A glutamate on a helix, flanked by hydrophobic side chains, marks this site on the Acetobacter UPF0102 protein A0U92_04130. The binder is an antibody Fv, its VH and VL chains each numbered sequentially. Nothing here is measured in a lab: structures and outcomes alike are computer predictions.

Target: MTRQPERGRTAWRNGVQAESIAEQALTTHGWQILLRRARTPLGEIDLVALKEGQLSFIEVKKRATYAHAAECLSARQRGRIMKAAEFLLAIHPEWAYDTIVFDVILVDETGIPRRIRNAFWQN

Starting design: VH: QITLKESGPTLVKPTQTLTLTCTFSGFSLDTFGMKVSWIRQPPGKALEWLALIFGMDTENNNPSLKSRLTVTKDTSKNQVVLTMTNMDPVDTATYYCARSTQGLIFDYWGQGTLVTVSS VL: DIQMTQSPSSLSTSVGDRVTITCRASQGIKHFLAWYQQKPGKAPKLLIYEASKLQSGVASRFSGSGSGTDFTFTISSLQPEDVATYFCQQILNLQITFGQGTKLEIK

That glutamate is Glu86, which initially hydrogen-bonds to the backbone of VH Gly33, Gly55 and Met56. Each mutant is made from, and compared with, the best design so far, called the reference.

## VH Gln102

Q: VH Gln102 hydrogen-bonds to the target backbone at Pro93 and Trp95 and rests against Pro93 and Tyr97. Does changing glutamine 102 to asparagine enhance binding?

A: No, it reduces predicted binding. The mutant has no reliable placement on the target. Asparagine keeps the amide but is one carbon shorter, so it may fail to reach that backbone.

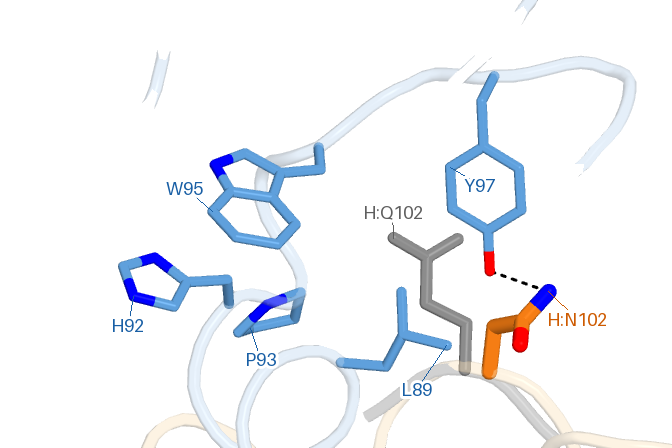
VH glutamine 102 to asparagine, with the old side chain gray, the new one orange, and target residues including Pro93, Trp95 and Tyr97 blue. In every panel, a dashed line is a polar contact in that particular model; a bond that most other predictions lack is treated as absent in the text.

## VH Gly33 and Phe54

Q: VH Gly33 bonds to target Glu86, and VH Phe54 lies against Glu86, Phe87 and Ala90. Would glycine 33 to proline with phenylalanine 54 to leucine be a step backward?

A: Yes, predicted binding worsens greatly, and the new contacts are uncertain. Proline lacks a backbone NH to offer a carboxylate, and leucine gives up the flat ring; either could be responsible.

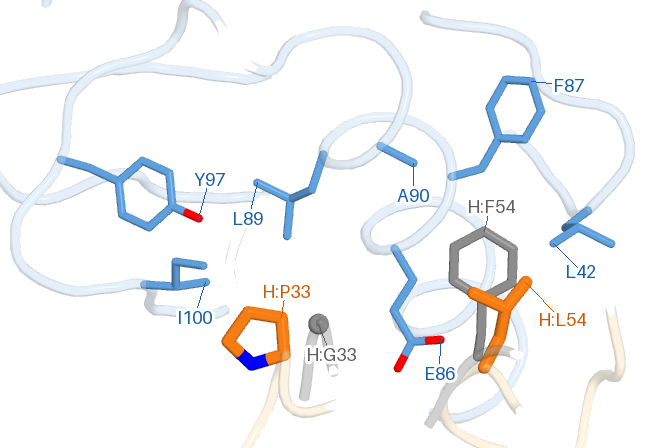
VH glycine 33 to proline and phenylalanine 54 to leucine, near target Glu86, Phe87 and Ala90.

## VH Phe54 and Gly55

Q: Beside VH Phe54 and its helix contacts, the VH Gly55 backbone bonds to target Glu86. What do phenylalanine 54 to tryptophan and glycine 55 to glutamine together do to affinity?

A: They sharply reduce predicted affinity, leaving no dependable model of the complex. Both add bulk and may crowd the loop around Glu86.

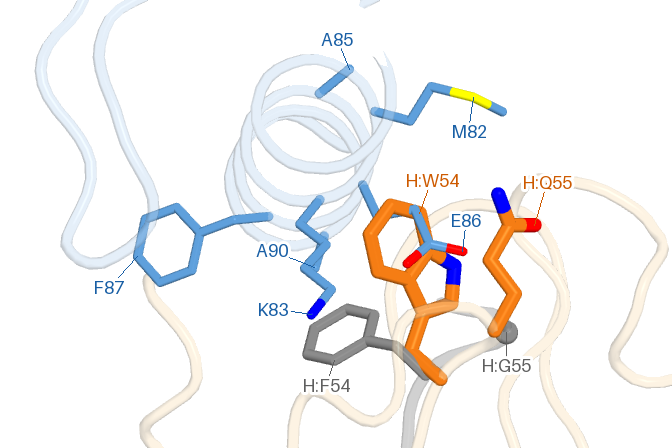
VH phenylalanine 54 to tryptophan and glycine 55 to glutamine, overlaid on the earlier pose near target Lys83, Glu86 and Phe87.

## VH Gly33

Q: VH Gly33 meets target Glu86 through its backbone. How does the glycine 33 to serine mutant compare with the reference?

A: It is predicted to bind far more weakly. Its position on the target is unsettled, so contacts cannot explain why so small a side chain costs so much.

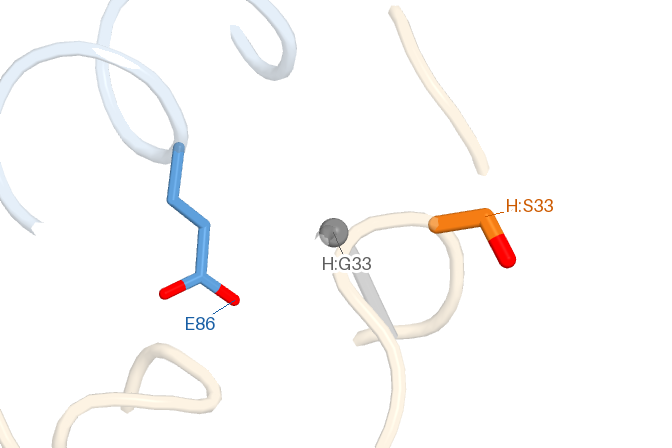
VH glycine 33 to serine, beside target Glu86.

## VH Asn60

Q: VH Asn60 makes no consistent contact with the target. Does asparagine 60 to valine enhance binding?

A: Yes, it enhances predicted binding, and Val60 joins the reference. Valine makes no consistent contact either, so the interface does not explain the gain. Its preference for extended strands might help support the neighboring CDR-H2 loop.

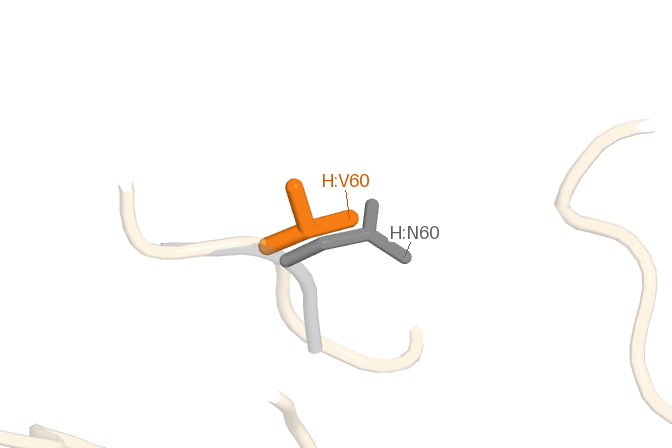
VH asparagine 60 to valine, with no target residue close enough to draw.

## VH Gly33 and Leu104

Q: VH Gly33 bonds to target Glu86, while VH Leu104 only grazes Ala90. Would glycine 33 to arginine with leucine 104 to phenylalanine set the binder back?

A: Yes, computed binding is much worse, and no clear arrangement emerges. Either larger side chain could be hard to fit against the helix, but their effects are not separated.

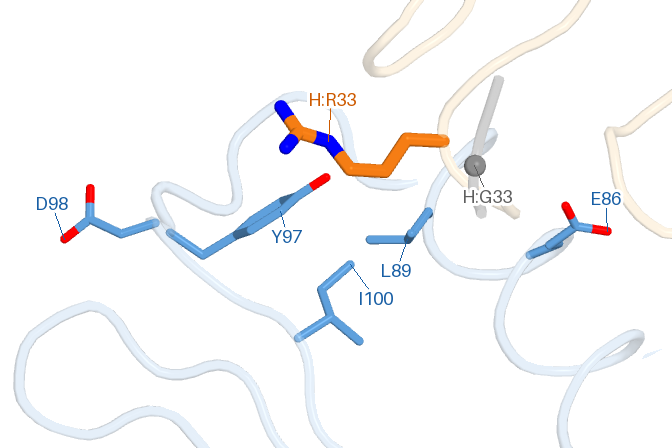
VH glycine 33 to arginine, overlaid on the earlier pose near target Glu86, Leu89 and Tyr97.

## VH Met56 and Thr58

Q: VH Met56 touches target Met82 and Glu86, bonding to the latter through its backbone, and VH Thr58 touches Leu42. What happens to affinity with methionine 56 to glutamate plus threonine 58 to glycine?

A: Predicted affinity falls steeply, and the new contacts cannot be trusted. Glutamate would bring a negative charge close to Glu86, while glycine removes the side chain that meets Leu42.

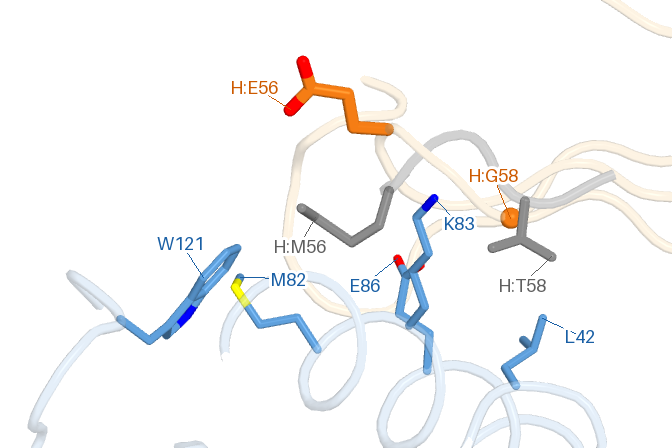
VH methionine 56 to glutamate and threonine 58 to glycine, overlaid on the earlier pose near target Leu42, Met82 and Glu86.

## VH Thr58 alone

Q: VH Thr58 leans on target Leu42. How does threonine 58 to glycine, by itself, compare with the reference?

A: It is expected to bind much more weakly, again without a convincing placement. Lost packing or a floppier loop may be the cause. Since this mutation suffices for a large loss, the preceding result cannot be pinned on VH Glu56.

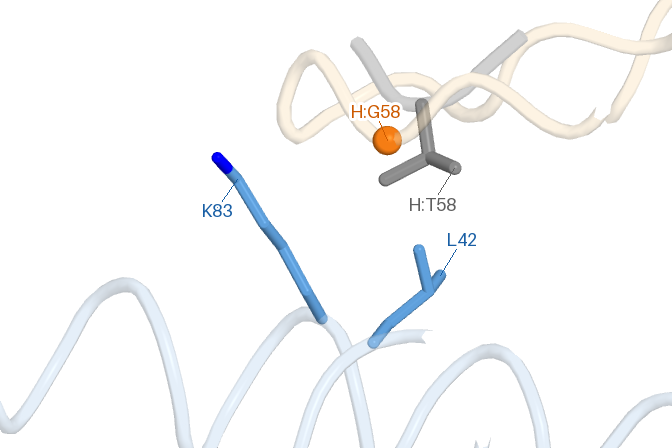
VH threonine 58 to glycine, near target Leu42 and Lys83.

## VH Phe54

Q: In the current reference, VH Phe54 covers target Glu86 and Ala90. Does phenylalanine 54 to arginine improve binding?

A: No, it greatly reduces predicted binding, and the complex is poorly defined. Although arginine can pair with glutamate, this position seems better served by a nonpolar ring lying along the helix.

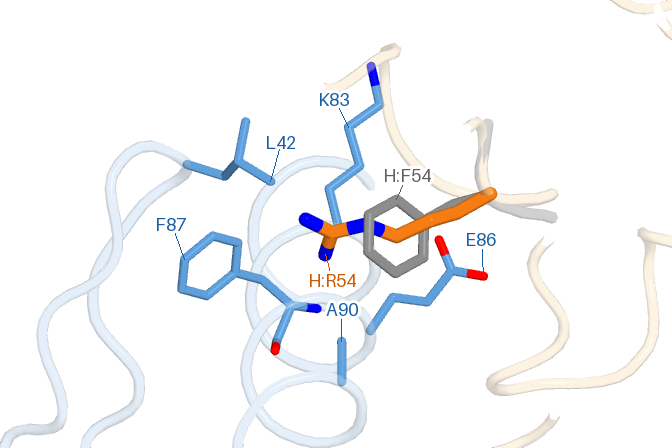
VH phenylalanine 54 to arginine, overlaid on the earlier pose near target Glu86, Phe87 and Ala90.

## VH Thr58 revisited

Q: VH Thr58 contacts only target Leu42. Would threonine 58 to tryptophan be a step backward?

A: Yes, modelled binding worsens. Tryptophan keeps Leu42, reaches Lys83, Glu86 and Phe87, and hydrogen-bonds to Glu86, but the VH Gly55 backbone loses its own bond to that glutamate. The broader contact apparently does not repay disturbing the loop's hold on Glu86.

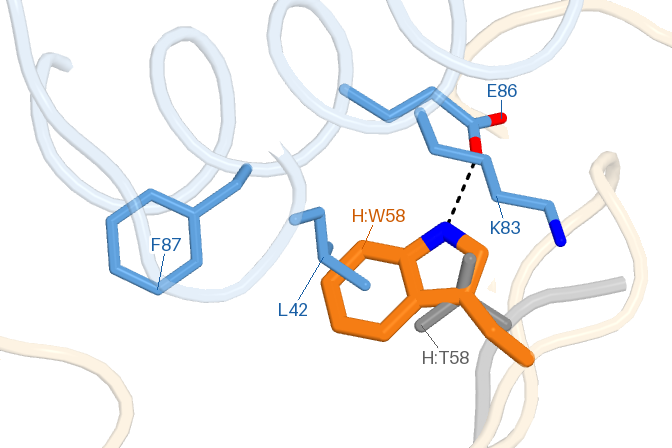
VH threonine 58 to tryptophan, among target Leu42, Lys83, Glu86 and Phe87.

## VH Gln102 and Gly103

Q: VH Gln102 now bonds to the target backbone at His92, Pro93 and Trp95 and touches Pro93 and Tyr97; VH Gly103 brushes Leu89, Ala90 and Pro93. What do glutamine 102 to arginine and glycine 103 to phenylalanine do to affinity?

A: They raise predicted affinity, and both are carried forward. Arg102 lies against Tyr97 and bonds to its backbone instead, Phe103 rests on Pro93, and VH Met56 gains contact with target Lys83. Aromatic rings pack well on proline, so the pair may divide glutamine's job, though neither can be credited alone.

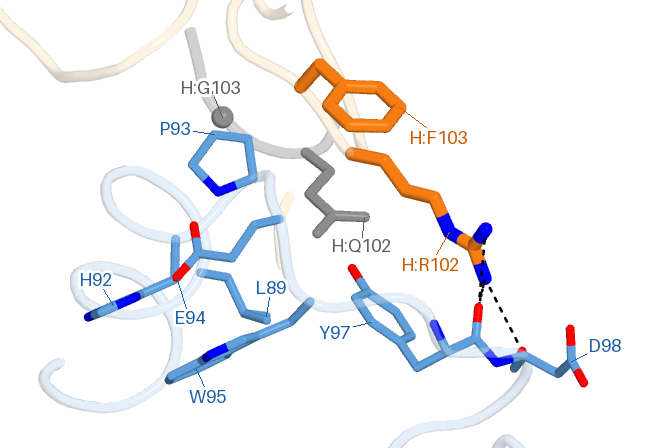
VH glutamine 102 to arginine and glycine 103 to phenylalanine, near target Pro93, Trp95 and Tyr97.

## VH Met56 and Arg102

Q: VH Met56 sits against target Met82, Lys83 and Glu86, and VH Arg102 holds Tyr97. How does methionine 56 to glutamate with arginine 102 to lysine compare with the reference?

A: This mutant is predicted to bind far more weakly and cannot be placed reliably. Glutamate may be repelled by Glu86 despite the nearby Lys83, and lysine keeps arginine's charge without its broad hydrogen-bonding head. Either could matter.

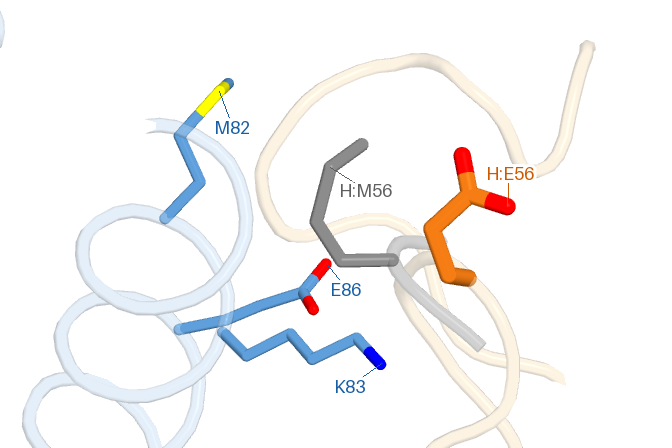
VH methionine 56 to glutamate, overlaid on the earlier pose near target Met82, Lys83 and Glu86.

## VH Thr58 and Arg102

Q: VH Thr58 meets target Leu42, and VH Arg102 bonds to the Tyr97 backbone. Does threonine 58 to glycine with arginine 102 to lysine enhance binding?

A: No, computed binding drops heavily, with no trustworthy contacts to inspect. Glycine at 58 is already costly alone in an earlier reference, so this says little about the lysine.

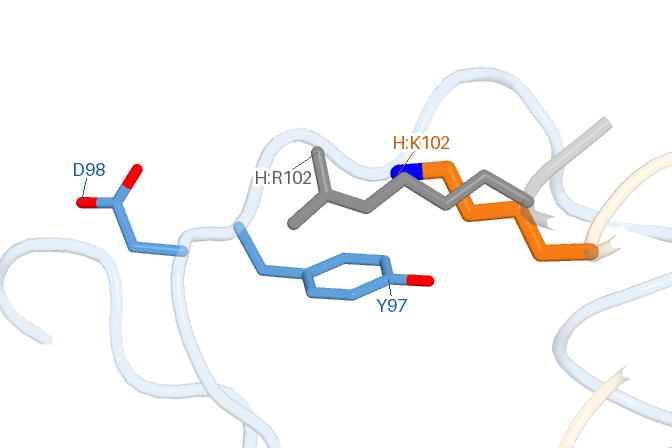
VH arginine 102 to lysine, beside target Tyr97 and Asp98.

## VH Gly33 and Asp57

Q: The VH Gly33 backbone bonds to target Glu86, while VH Asp57 has no lasting target contact. Would glycine 33 to asparagine with aspartate 57 to glycine be a step backward?

A: No, it is a predicted step forward, and both enter the reference. Asn33 keeps the backbone bond and Gly57 makes no lasting contact, so contacts leave the gain unexplained. Glycine might ease the CDR-H2 turn, or asparagine might steady CDR-H1 in a way serine does not.

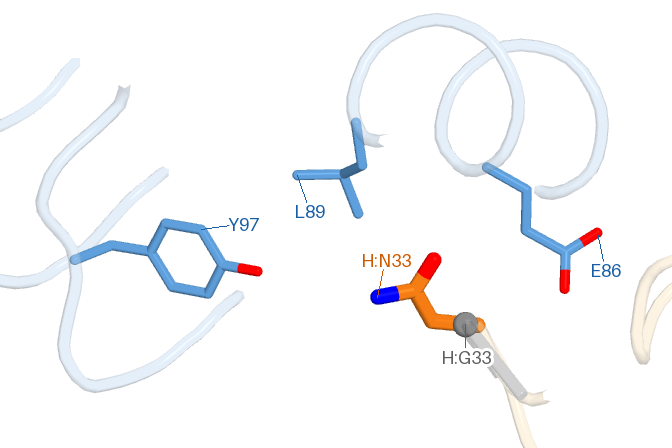
VH glycine 33 to asparagine, near target Glu86, Leu89 and Tyr97.

## VH Phe32 and Phe54

Q: VH Phe32 nestles among target Met82, Ala85, Glu86, Leu89, Ile100 and Phe102, and VH Phe54 covers Glu86 and Ala90. What do phenylalanine 32 to lysine and phenylalanine 54 to tyrosine do to affinity?

A: They cut predicted affinity severely, and the binder's position becomes uncertain. Putting a charge in a largely hydrophobic pocket is a likely cause, although the tyrosine hydroxyl may contribute.

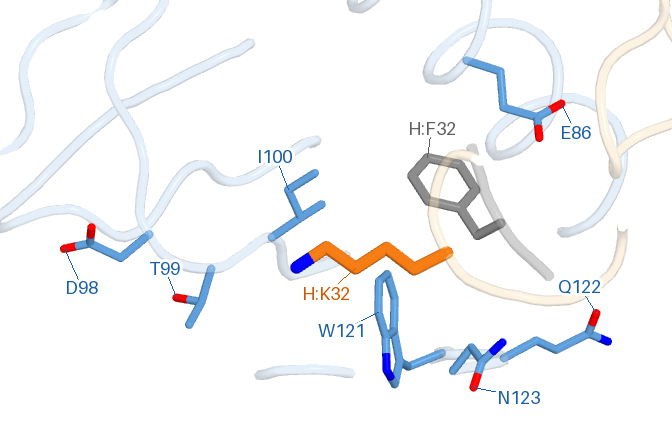
VH phenylalanine 32 to lysine, overlaid on the earlier pose near target Glu86, Ile100 and Trp121.

## VH Thr31 and Phe32

Q: VH Thr31 touches target Asn123, next to the pocket holding VH Phe32. How does threonine 31 to leucine with phenylalanine 32 to tyrosine compare with the reference?

A: It is modelled to bind much more weakly. Leu31 loses Asn123, while Tyr32 stays in the pocket, loses Ala85 and hydrogen-bonds to the target backbone at Met82 and Glu86. Those bonds may not repay burying a hydroxyl, but the leucine could also be responsible.

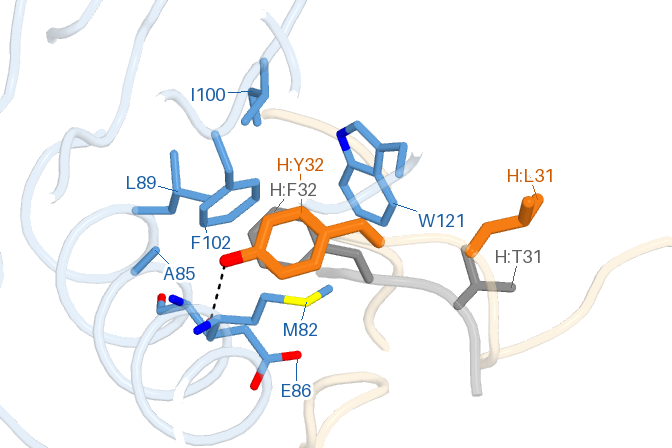
VH threonine 31 to leucine and phenylalanine 32 to tyrosine, near target Met82, Glu86, Leu89 and Phe102.

## VH Asn33

Q: VH Asn33 bonds to target Glu86 through its backbone. Does asparagine 33 to glycine, restoring the starting residue, enhance binding?

A: No, it strongly reduces predicted binding. The backbone bond survives, but VH Leu104 no longer rests on target Ala90. Asparagine therefore matters when VH Gly57 is present, perhaps by helping to position CDR-H3.

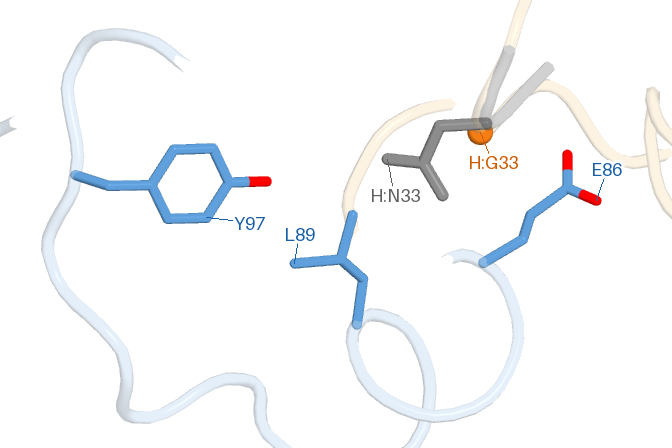
VH asparagine 33 to glycine, near target Glu86, Leu89 and Tyr97.

## What the target wants

The best design is predicted to bind far better than the start, with a confidently modelled interface. Its mutations are all in VH: glycine 33 to asparagine, aspartate 57 to glycine, asparagine 60 to valine, glutamine 102 to arginine and glycine 103 to phenylalanine.

Final design: VH: QITLKESGPTLVKPTQTLTLTCTFSGFSLDTFNMKVSWIRQPPGKALEWLALIFGMGTEVNNPSLKSRLTVTKDTSKNQVVLTMTNMDPVDTATYYCARSTRFLIFDYWGQGTLVTVSS VL: DIQMTQSPSSLSTSVGDRVTITCRASQGIKHFLAWYQQKPGKAPKLLIYEASKLQSGVASRFSGSGSGTDFTFTISSLQPEDVATYFCQQILNLQITFGQGTKLEIK

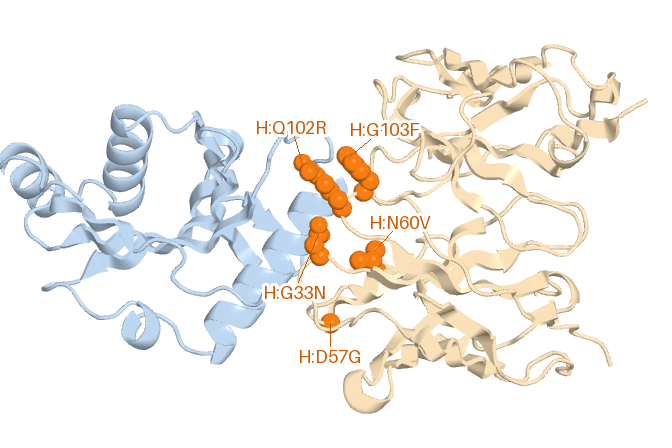
The final complex, with the target pale blue, the binder pale orange and side chains that differ from the start as orange spheres.

The predictions favor holding target Glu86 with backbone hydrogen bonds from VH Asn33, Gly55 and Met56, surrounded by mostly nonpolar packing. That means VH Phe32 in the hydrophobic pocket, Phe54 and Met56 along the helix, and a modest Thr58 against target Leu42. Beyond the helix, they favor a long hydrogen-bond donor paired with an aromatic ring: VH Arg102 at target Tyr97 and VH Phe103 on Pro93. VH Leu104 and VL Leu94 cover target Ala90, and VL Phe32 meets Pro93 and Glu94, though VL goes untested. Positions outside the contact surface count too, as VH Val60 shows.

In VH, the predictions disfavor serine or a return to glycine at 33, arginine at 54, glycine or tryptophan at 58, and asparagine at 102. Polar replacements at 32 and an acid at 56 also look risky, although they appear only in double mutants. Extra contacts seem worth seeking only where they leave the backbone's hold on target Glu86 intact.